Mutating a minibinder against a recombinase catalytic domain

A tyrosine projects from a helix of the target, the resolvase/invertase-type recombinase catalytic domain-containing protein of Eubacteriales, with a valine on one side and a lysine on the other. It formed part of the site covered by an 89-residue helical minibinder. All structures here were computed, and every effect on binding came from a model's assessment of the interface rather than from measurement.

Target sequence: MKNSIKQQGNRVWIYCRVDCLDDMALKFQQEQMAEYARKQGWEVIGITAEQESGLDFNRKGLKEIMEAVKAERVDIVLAKSVCRIGRDVYKTMECVEWMNRYGVKLISADNGEVDFKPANDIIGFMMTV

Starting binder sequence: SLNAFLAKLSPKERKVFLKMLRDLTRKQKRVAKKVKDLKKVKREFRKIFEKQVRKLFRKYEFAKKYSFEVASIPYQILKLMLAMFEANN

Here is the predicted structure of the unmutated complex.
Amino acid sequence: MKNSIKQQGNRVWIYCRVDCLDDMALKFQQEQMAEYARKQGWEVIGITAEQESGLDFNRKGLKEIMEAVKAERVDIVLAKSVCRIGRDVYKTMECVEWMNRYGVKLISADNGEVDFKPANDIIGFMMTV
Amino acid sequence: SLNAFLAKLSPKERKVFLKMLRDLTRKQKRVAKKVKDLKKVKREFRKIFEKQVRKLFRKYEFAKKYSFEVASIPYQILKLMLAMFEANN
Repeated sequence: MKNSIKQQGNRVWIYCRVDCLDDMALKFQQEQMAEYARKQGWEVIGITAEQESGLDFNRKGLKEIMEAVKAERVDIVLAKSVCRIGRDVYKTMECVEWMNRYGVKLISADNGEVDFKPANDIIGFMMTV
Repeated sequence: SLNAFLAKLSPKERKVFLKMLRDLTRKQKRVAKKVKDLKKVKREFRKIFEKQVRKLFRKYEFAKKYSFEVASIPYQILKLMLAMFEANN
């Protein structure tokens, strides 16, 4: 490869959320995600940690991440699990799909990479119904 | 992928999950045939999705264990159905 390949760094924004006031639980979650990112060799460029209901999709922490995604400063949003993003199933899927449209992956420490692109076998299944 | 997820399930669990996907797909196809307003179609597709997925979460341990896959696969069907609706209308 003779041309310089500008490798997008694995720039990570960590997202942590607890439903109730529990500074120790939130701090522990932050420490877990920072260690996860370190083991992966990812560059942590931001951390959002909040105590808010997972049913509130207008919460300040989500807005902060949306701005980082729009600004194209992040490659990965890292959370412990997908439910940290939200507790409304449909709205959570919309949020993750929205990130994907900006080329941003949600990675769940518990579940791995989250990708909502239709797969060929899902398309095939639909055609048989 | 759907096949990769099915491989994680027992035969009984596969039957349950596939039945849910078929029911969801059929109901959304019926809505797409009867309704021409995109806003209403989106609303009805979301209702069908939420009802079908919630039914599995309530009844089955595999749905709780694999909660992301159980939600994301029918979500992908919903999005493909919407794309097909928009292309044809």

The tyrosine, target Tyr90, lay against binder Arg46, Phe49, Glu50, Tyr75 and Leu78. The binder's first two helices met target Asp121, Phe125 and Val129, while its fifth ran across Met93, Phe116, Ile122 and Met126. Each step mutated the working design, the best binder so far, and was compared with it.

The first step, Ser1→Gly + Asn3→Gly + Thr25→Val, brought essentially no change in predicted binding. The glycines gave up side-chain hydrogen bonds to target Asp121, although the backbone bond from position 3 survived. Val25 rested on target Val129 as threonine had. The polar side chains at the binder's tip therefore seemed dispensable.

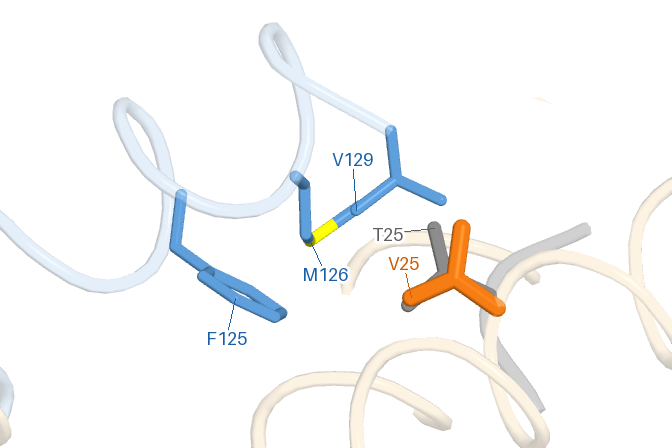
Thr25→Val beside target Phe125, Met126 and Val129, with the old side chain gray, the new one orange and the target blue. These views use one predicted model apiece and draw its polar contacts as dashes; the text counts only contacts that most of the models share.

Lys64→Arg + Phe68→Leu + Leu80→Ile was evaluated next, and was predicted to bind more strongly. Phe68 had touched target Val82, Met93 and Val114; leucine kept Val82 and met Asn111 and Glu113, while binder Ser72 picked up Val114. Arg64 only grazed target Asn111, and Ile80 stayed on Met126. No single mutation could be credited, and all three entered the working design.

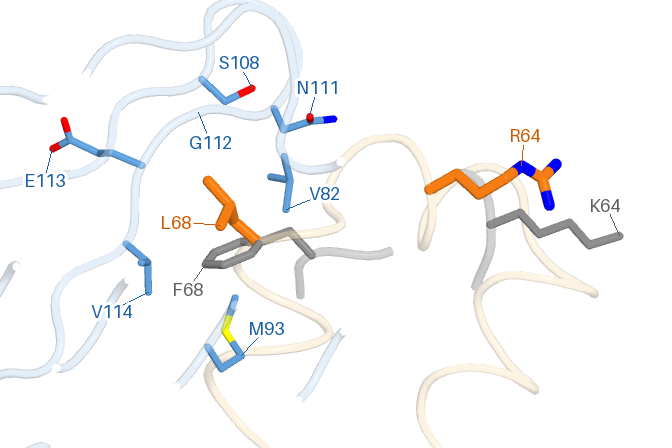
Phe68→Leu and Lys64→Arg near target Val82, Met93 and the Asn111 to Val114 loop.

The binder bearing Phe45→His + Tyr66→His + Ser72→Ala was expected to hold the target far less well, and could not be placed on it reliably. Only Ser72 had been in steady contact, with target Val114 and Phe116. The two aromatic residues may have supported the binder's own fold, a role that the more polar histidine could fill poorly.

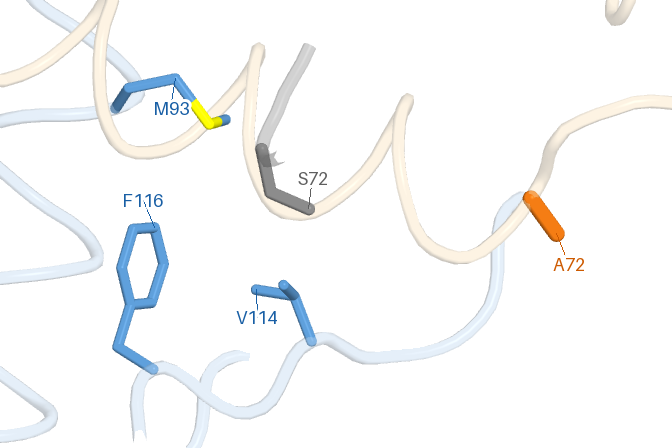
Ser72→Ala, laid onto the earlier pose, near target Met93, Val114 and Phe116.

When Ser1→Asn + Val53→Glu + Ile73→Arg was introduced, predicted binding was impaired. Arg73 kept isoleucine's contact with target Ile122 and added a salt bridge to Asp121. However, binder Asn1 and Asn3 lost hydrogen bonds to that aspartate, Leu18 left target Phe125, and Glu53 lacked valine's light touch on Val89. The new ion pair apparently did not repay these losses.

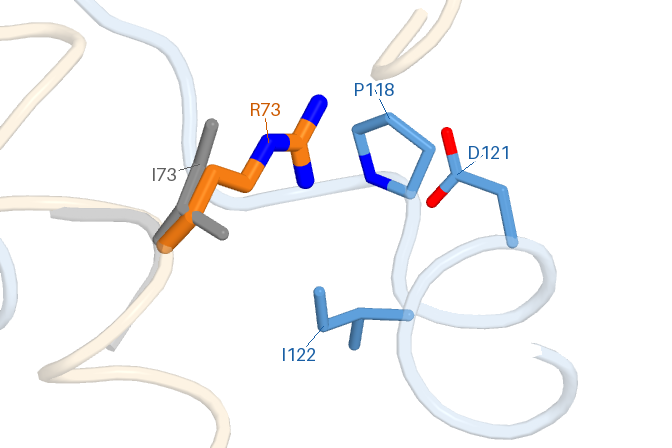
Ile73→Arg near target Pro118, Asp121 and Ile122.

Modeling Glu50→Thr + Tyr75→Arg + Met81→Leu suggested severely impaired binding, with no trustworthy arrangement of the complex. Tyr75 had spread across target Tyr90, Met93, Glu94, Glu97 and Phe116 and hydrogen-bonded to Glu97. Arginine could complement the glutamates but would replace the ring's packing poorly. It was a plausible cause, although Glu50 on target Tyr90 and Met81 on Met126 were also replaced.

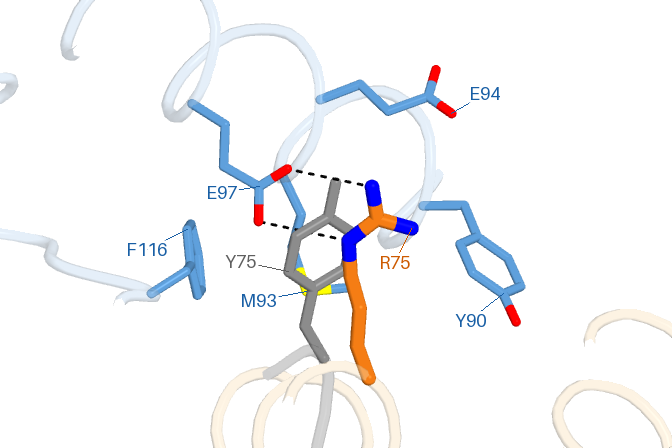
Tyr75→Arg among target Tyr90, Met93, Glu94, Glu97 and Phe116.

The Phe49→Thr + Lys65→Gln + Leu78→Phe variant was predicted to bind much less strongly. Phe49 had covered target Val89 and Tyr90, whereas the small threonine reached only Tyr90. Phe78 lost leucine's contact with that tyrosine, Gln65 no longer brushed target Asp110 and Asn111, and binder Arg46 lost its salt bridge to Asp88. Poorer packing around Tyr90 was a likely explanation.

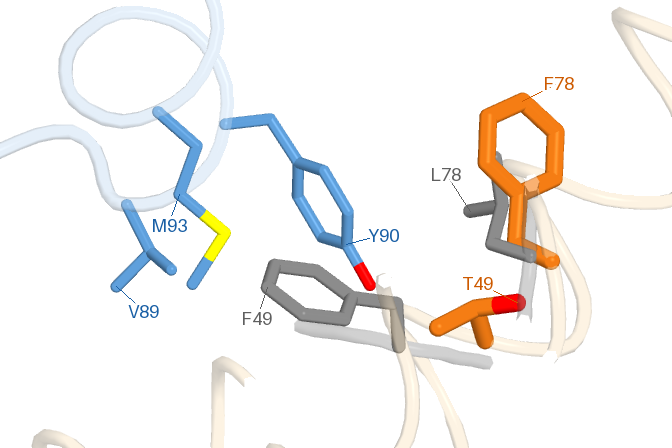
Phe49→Thr and Leu78→Phe near target Val89, Tyr90 and Met93.

The next step, Phe49→Asn + Leu68→Met + Ile80→Leu, was a large computed regression and left the binder's position uncertain. Leu80 merely restored the starting residue beside target Met126, and methionine kept position 68, previously on Val82, hydrophobic. Exchanging the ring on target Val89 and Tyr90 for a short polar amide was the most suspect change.

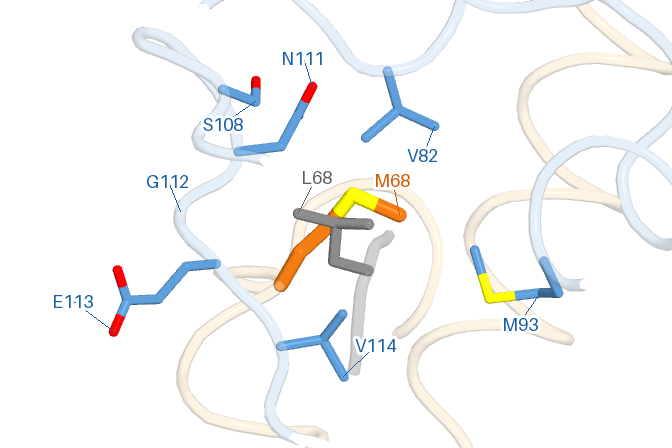
Leu68→Met, laid onto the earlier pose, near target Val82, Met93 and the Asn111 to Val114 loop.

On evaluation, Glu50→Phe + Lys65→Gln + Leu78→Phe gave far weaker predicted binding. Both new rings touched target Tyr90, but binder Phe49 lost its contact there, and Arg46 again parted from target Asp88. The added bulk may have crowded out existing packing. Because Lys65→Gln + Leu78→Phe had appeared in an earlier large loss, Phe50 could not be singled out.

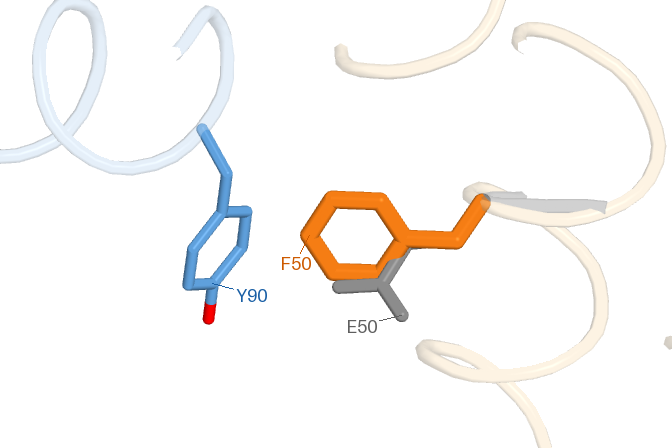
Glu50→Phe beside target Tyr90, with the old binder laid onto the new pose.

With Arg14→Gln + Ala32→Ser + Ser72→Ala, the binder was expected to stick about as well as the working design, which was retained. Positions 14 and 32 had no steady target contact before or after, and alanine met target Val114 and Phe116 just as serine had. The serine hydroxyl thus seemed unnecessary, pointing to the histidines as the source of the earlier loss involving Ala72.

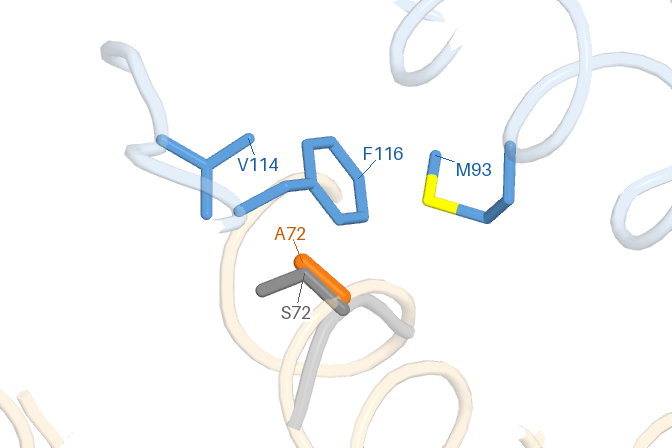
Ser72→Ala near target Met93, Val114 and Phe116.

Introducing Phe49→Met + Glu50→Asp + Lys79→Ser greatly impaired modeled binding. Methionine kept target Tyr90 but lost Val89, and Asp50 touched Tyr90 while preserving the negative charge. Ser79 gave up lysine's salt bridge to target Glu97, and binder Arg46 switched from Asp88 to Glu94. Either the missing ring or the missing lysine could have mattered.

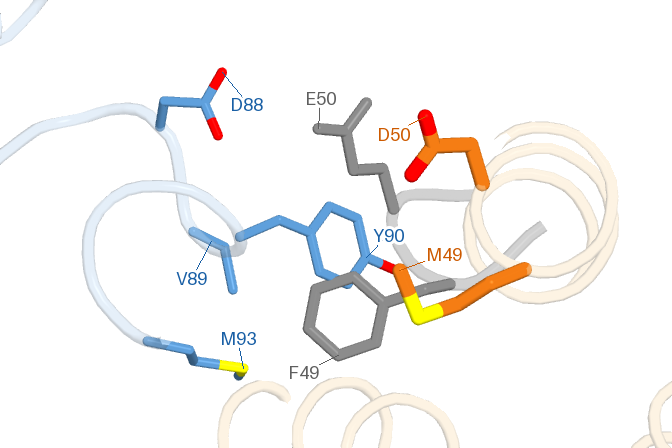
Phe49→Met and Glu50→Asp near target Asp88, Val89, Tyr90 and Met93.

In the model, Thr25→Ile + Glu50→Asn + Ser67→Arg appeared to enhance binding. Glu50 had held a negative charge close to target Asp88. Neutral asparagine instead hydrogen-bonded to Asp88 and to the backbone of Val89 and Tyr90, plausibly turning repulsion into a polar fit. Nearby, binder Arg54 gained a bond to the backbone of target Arg87, and Phe57 settled on Val89. Ile25 extended beyond target Val129 to Phe125 and Met126, while Arg67 lay against Val82, which serine had only skimmed. The three shared the credit and were carried forward.

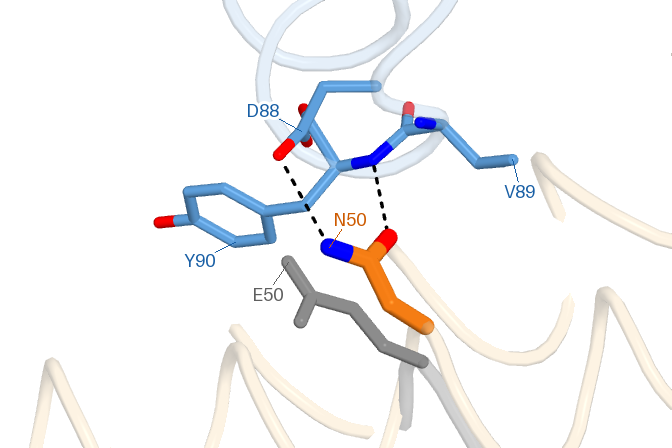
Glu50→Asn beside target Asp88, Val89 and Tyr90.

The Arg54→Asn + Glu69→Gln + Met81→Asn variant probably bound about as strongly, by prediction, and was not adopted. Asn54 lost the bond to the backbone of target Arg87, Gln69 lost a faint contact with Val114, and Asn81 only brushed Met126, on which methionine had rested. These interactions seemed to contribute little.

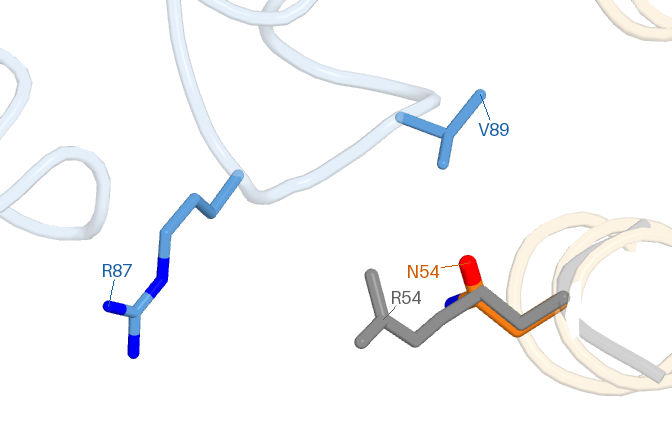
Arg54→Asn near target Arg87 and Val89.

Lys29→Arg + Lys40→Glu + Glu69→Gln marked a steep regression in predicted binding. The binder shifted on the target: Lys29 had bonded to the backbone of target Val129, but Arg29 lay loosely by Val89. That bond had also vanished in the preceding step, where Gln69 was tolerated, and position 40 made no steady contact. The contacts left the cause unclear.

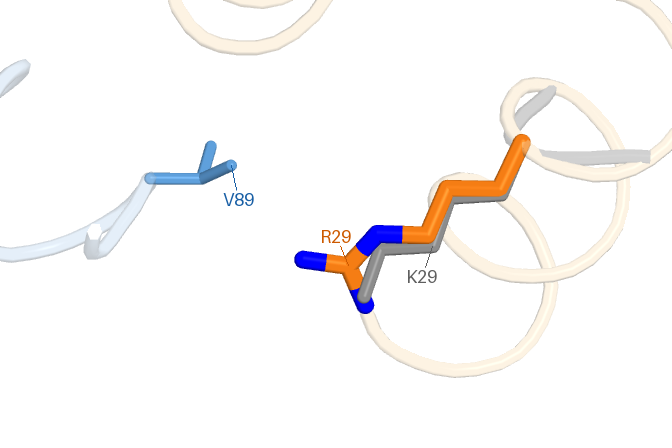
Lys29→Arg near target Val89, with the old binder laid onto the new pose.

Evaluation of Arg26→Phe + Arg54→Val + Leu68→Arg predicted much weaker binding and yielded no dependable complex. Arg26 had rested on target Val129, and the bond made by Arg54 already looked expendable. Leu68 had nestled between target Val82 and the loop from Asn111 to Val114, where a long charged side chain might have been hard to bury.

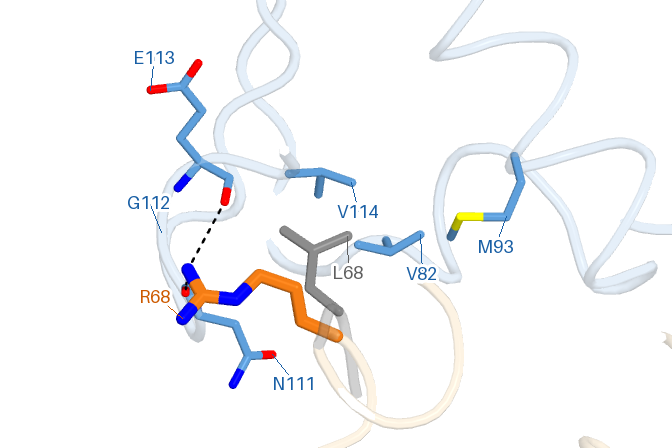
Leu68→Arg near target Val82, Met93 and the Asn111 to Val114 loop.

The binder carrying Arg54→Asn + Leu68→Phe + Ser72→Ala was expected to hold about as well, so the working design stood. Asn54 and Ala72 behaved as before. Phe68 retained leucine's partners and also reached target Met93, Val96 and Leu106. The extra contact brought no evident gain, suggesting that this pocket accepted either residue and that leucine alone had not driven the earlier improvement.

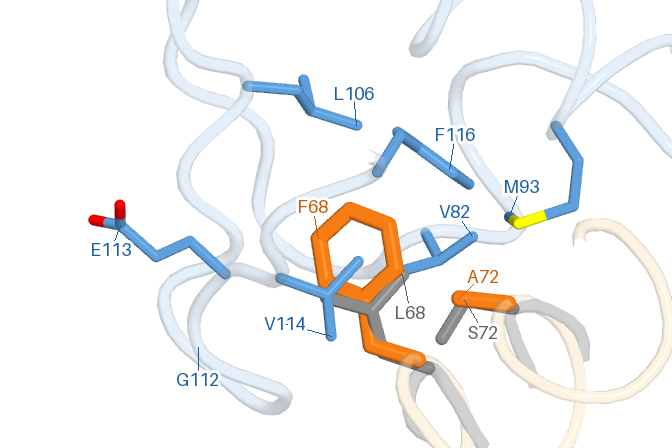
Leu68→Phe and Ser72→Ala near target Val82, Met93, Leu106, Val114 and Phe116.

With Asn3→Ile + Leu21→Met + Phe49→Ile introduced, the computed verdict was severe impairment. Ile3 kept the backbone bond to target Asp121, and Met21 stayed on Phe125. Ile49, however, lost both Val89 and Tyr90, while binder Asn50 lost its bond to the Tyr90 backbone and Phe57 left Val89. Hydrophobicity alone seemed insufficient at position 49 without the ring's reach and shape.

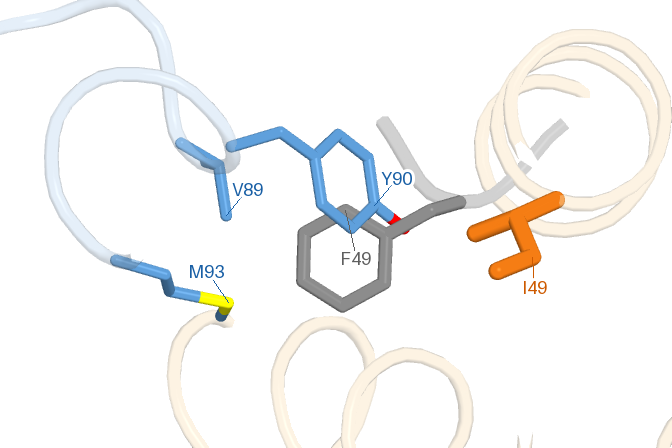
Phe49→Ile near target Val89, Tyr90 and Met93.

The best design overall combined Thr25→Ile + Glu50→Asn + Lys64→Arg + Ser67→Arg + Phe68→Leu + Leu80→Ile. It had a confidently modeled interface and was predicted to bind far better than the starting binder.

Final binder sequence: SLNAFLAKLSPKERKVFLKMLRDLIRKQKRVAKKVKDLKKVKREFRKIFNKQVRKLFRKYEFARKYRLEVASIPYQILKIMLAMFEANN

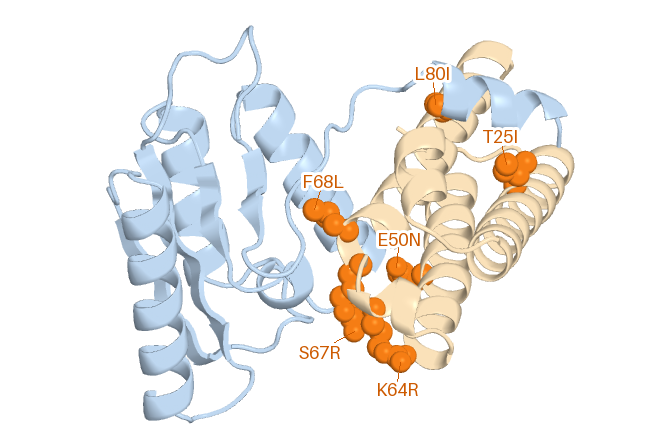
The whole final complex, with the target pale blue, the binder pale orange and side chains that differ from the start as orange spheres.

The predictions favored, above all, a close fit around target Asp88, Val89 and Tyr90. Every variant lacking binder Phe49 fared far worse, though each carried other mutations. Beside that ring, they favored a neutral hydrogen-bonding asparagine at position 50, with Leu78 on Tyr90, Tyr75 across the target helix and Lys79 paired with Glu97. Position 68 suited leucine or phenylalanine against target Val82, and position 72 accepted serine or alanine. Hydrophobic residues at binder positions 25, 73, 77 and 80 covered target Ile122, Phe125, Met126 and Val129, while positions 1, 3, 54 and 81 appeared more forgiving.

The same predictions argued, with the caution due to grouped mutations, against a negative charge facing target Asp88, added bulk around Tyr90, and arginine in place of binder Leu68, Ile73 or Tyr75. They also discouraged replacing binder Phe45 and Tyr66 together, even though neither steadily touched the target.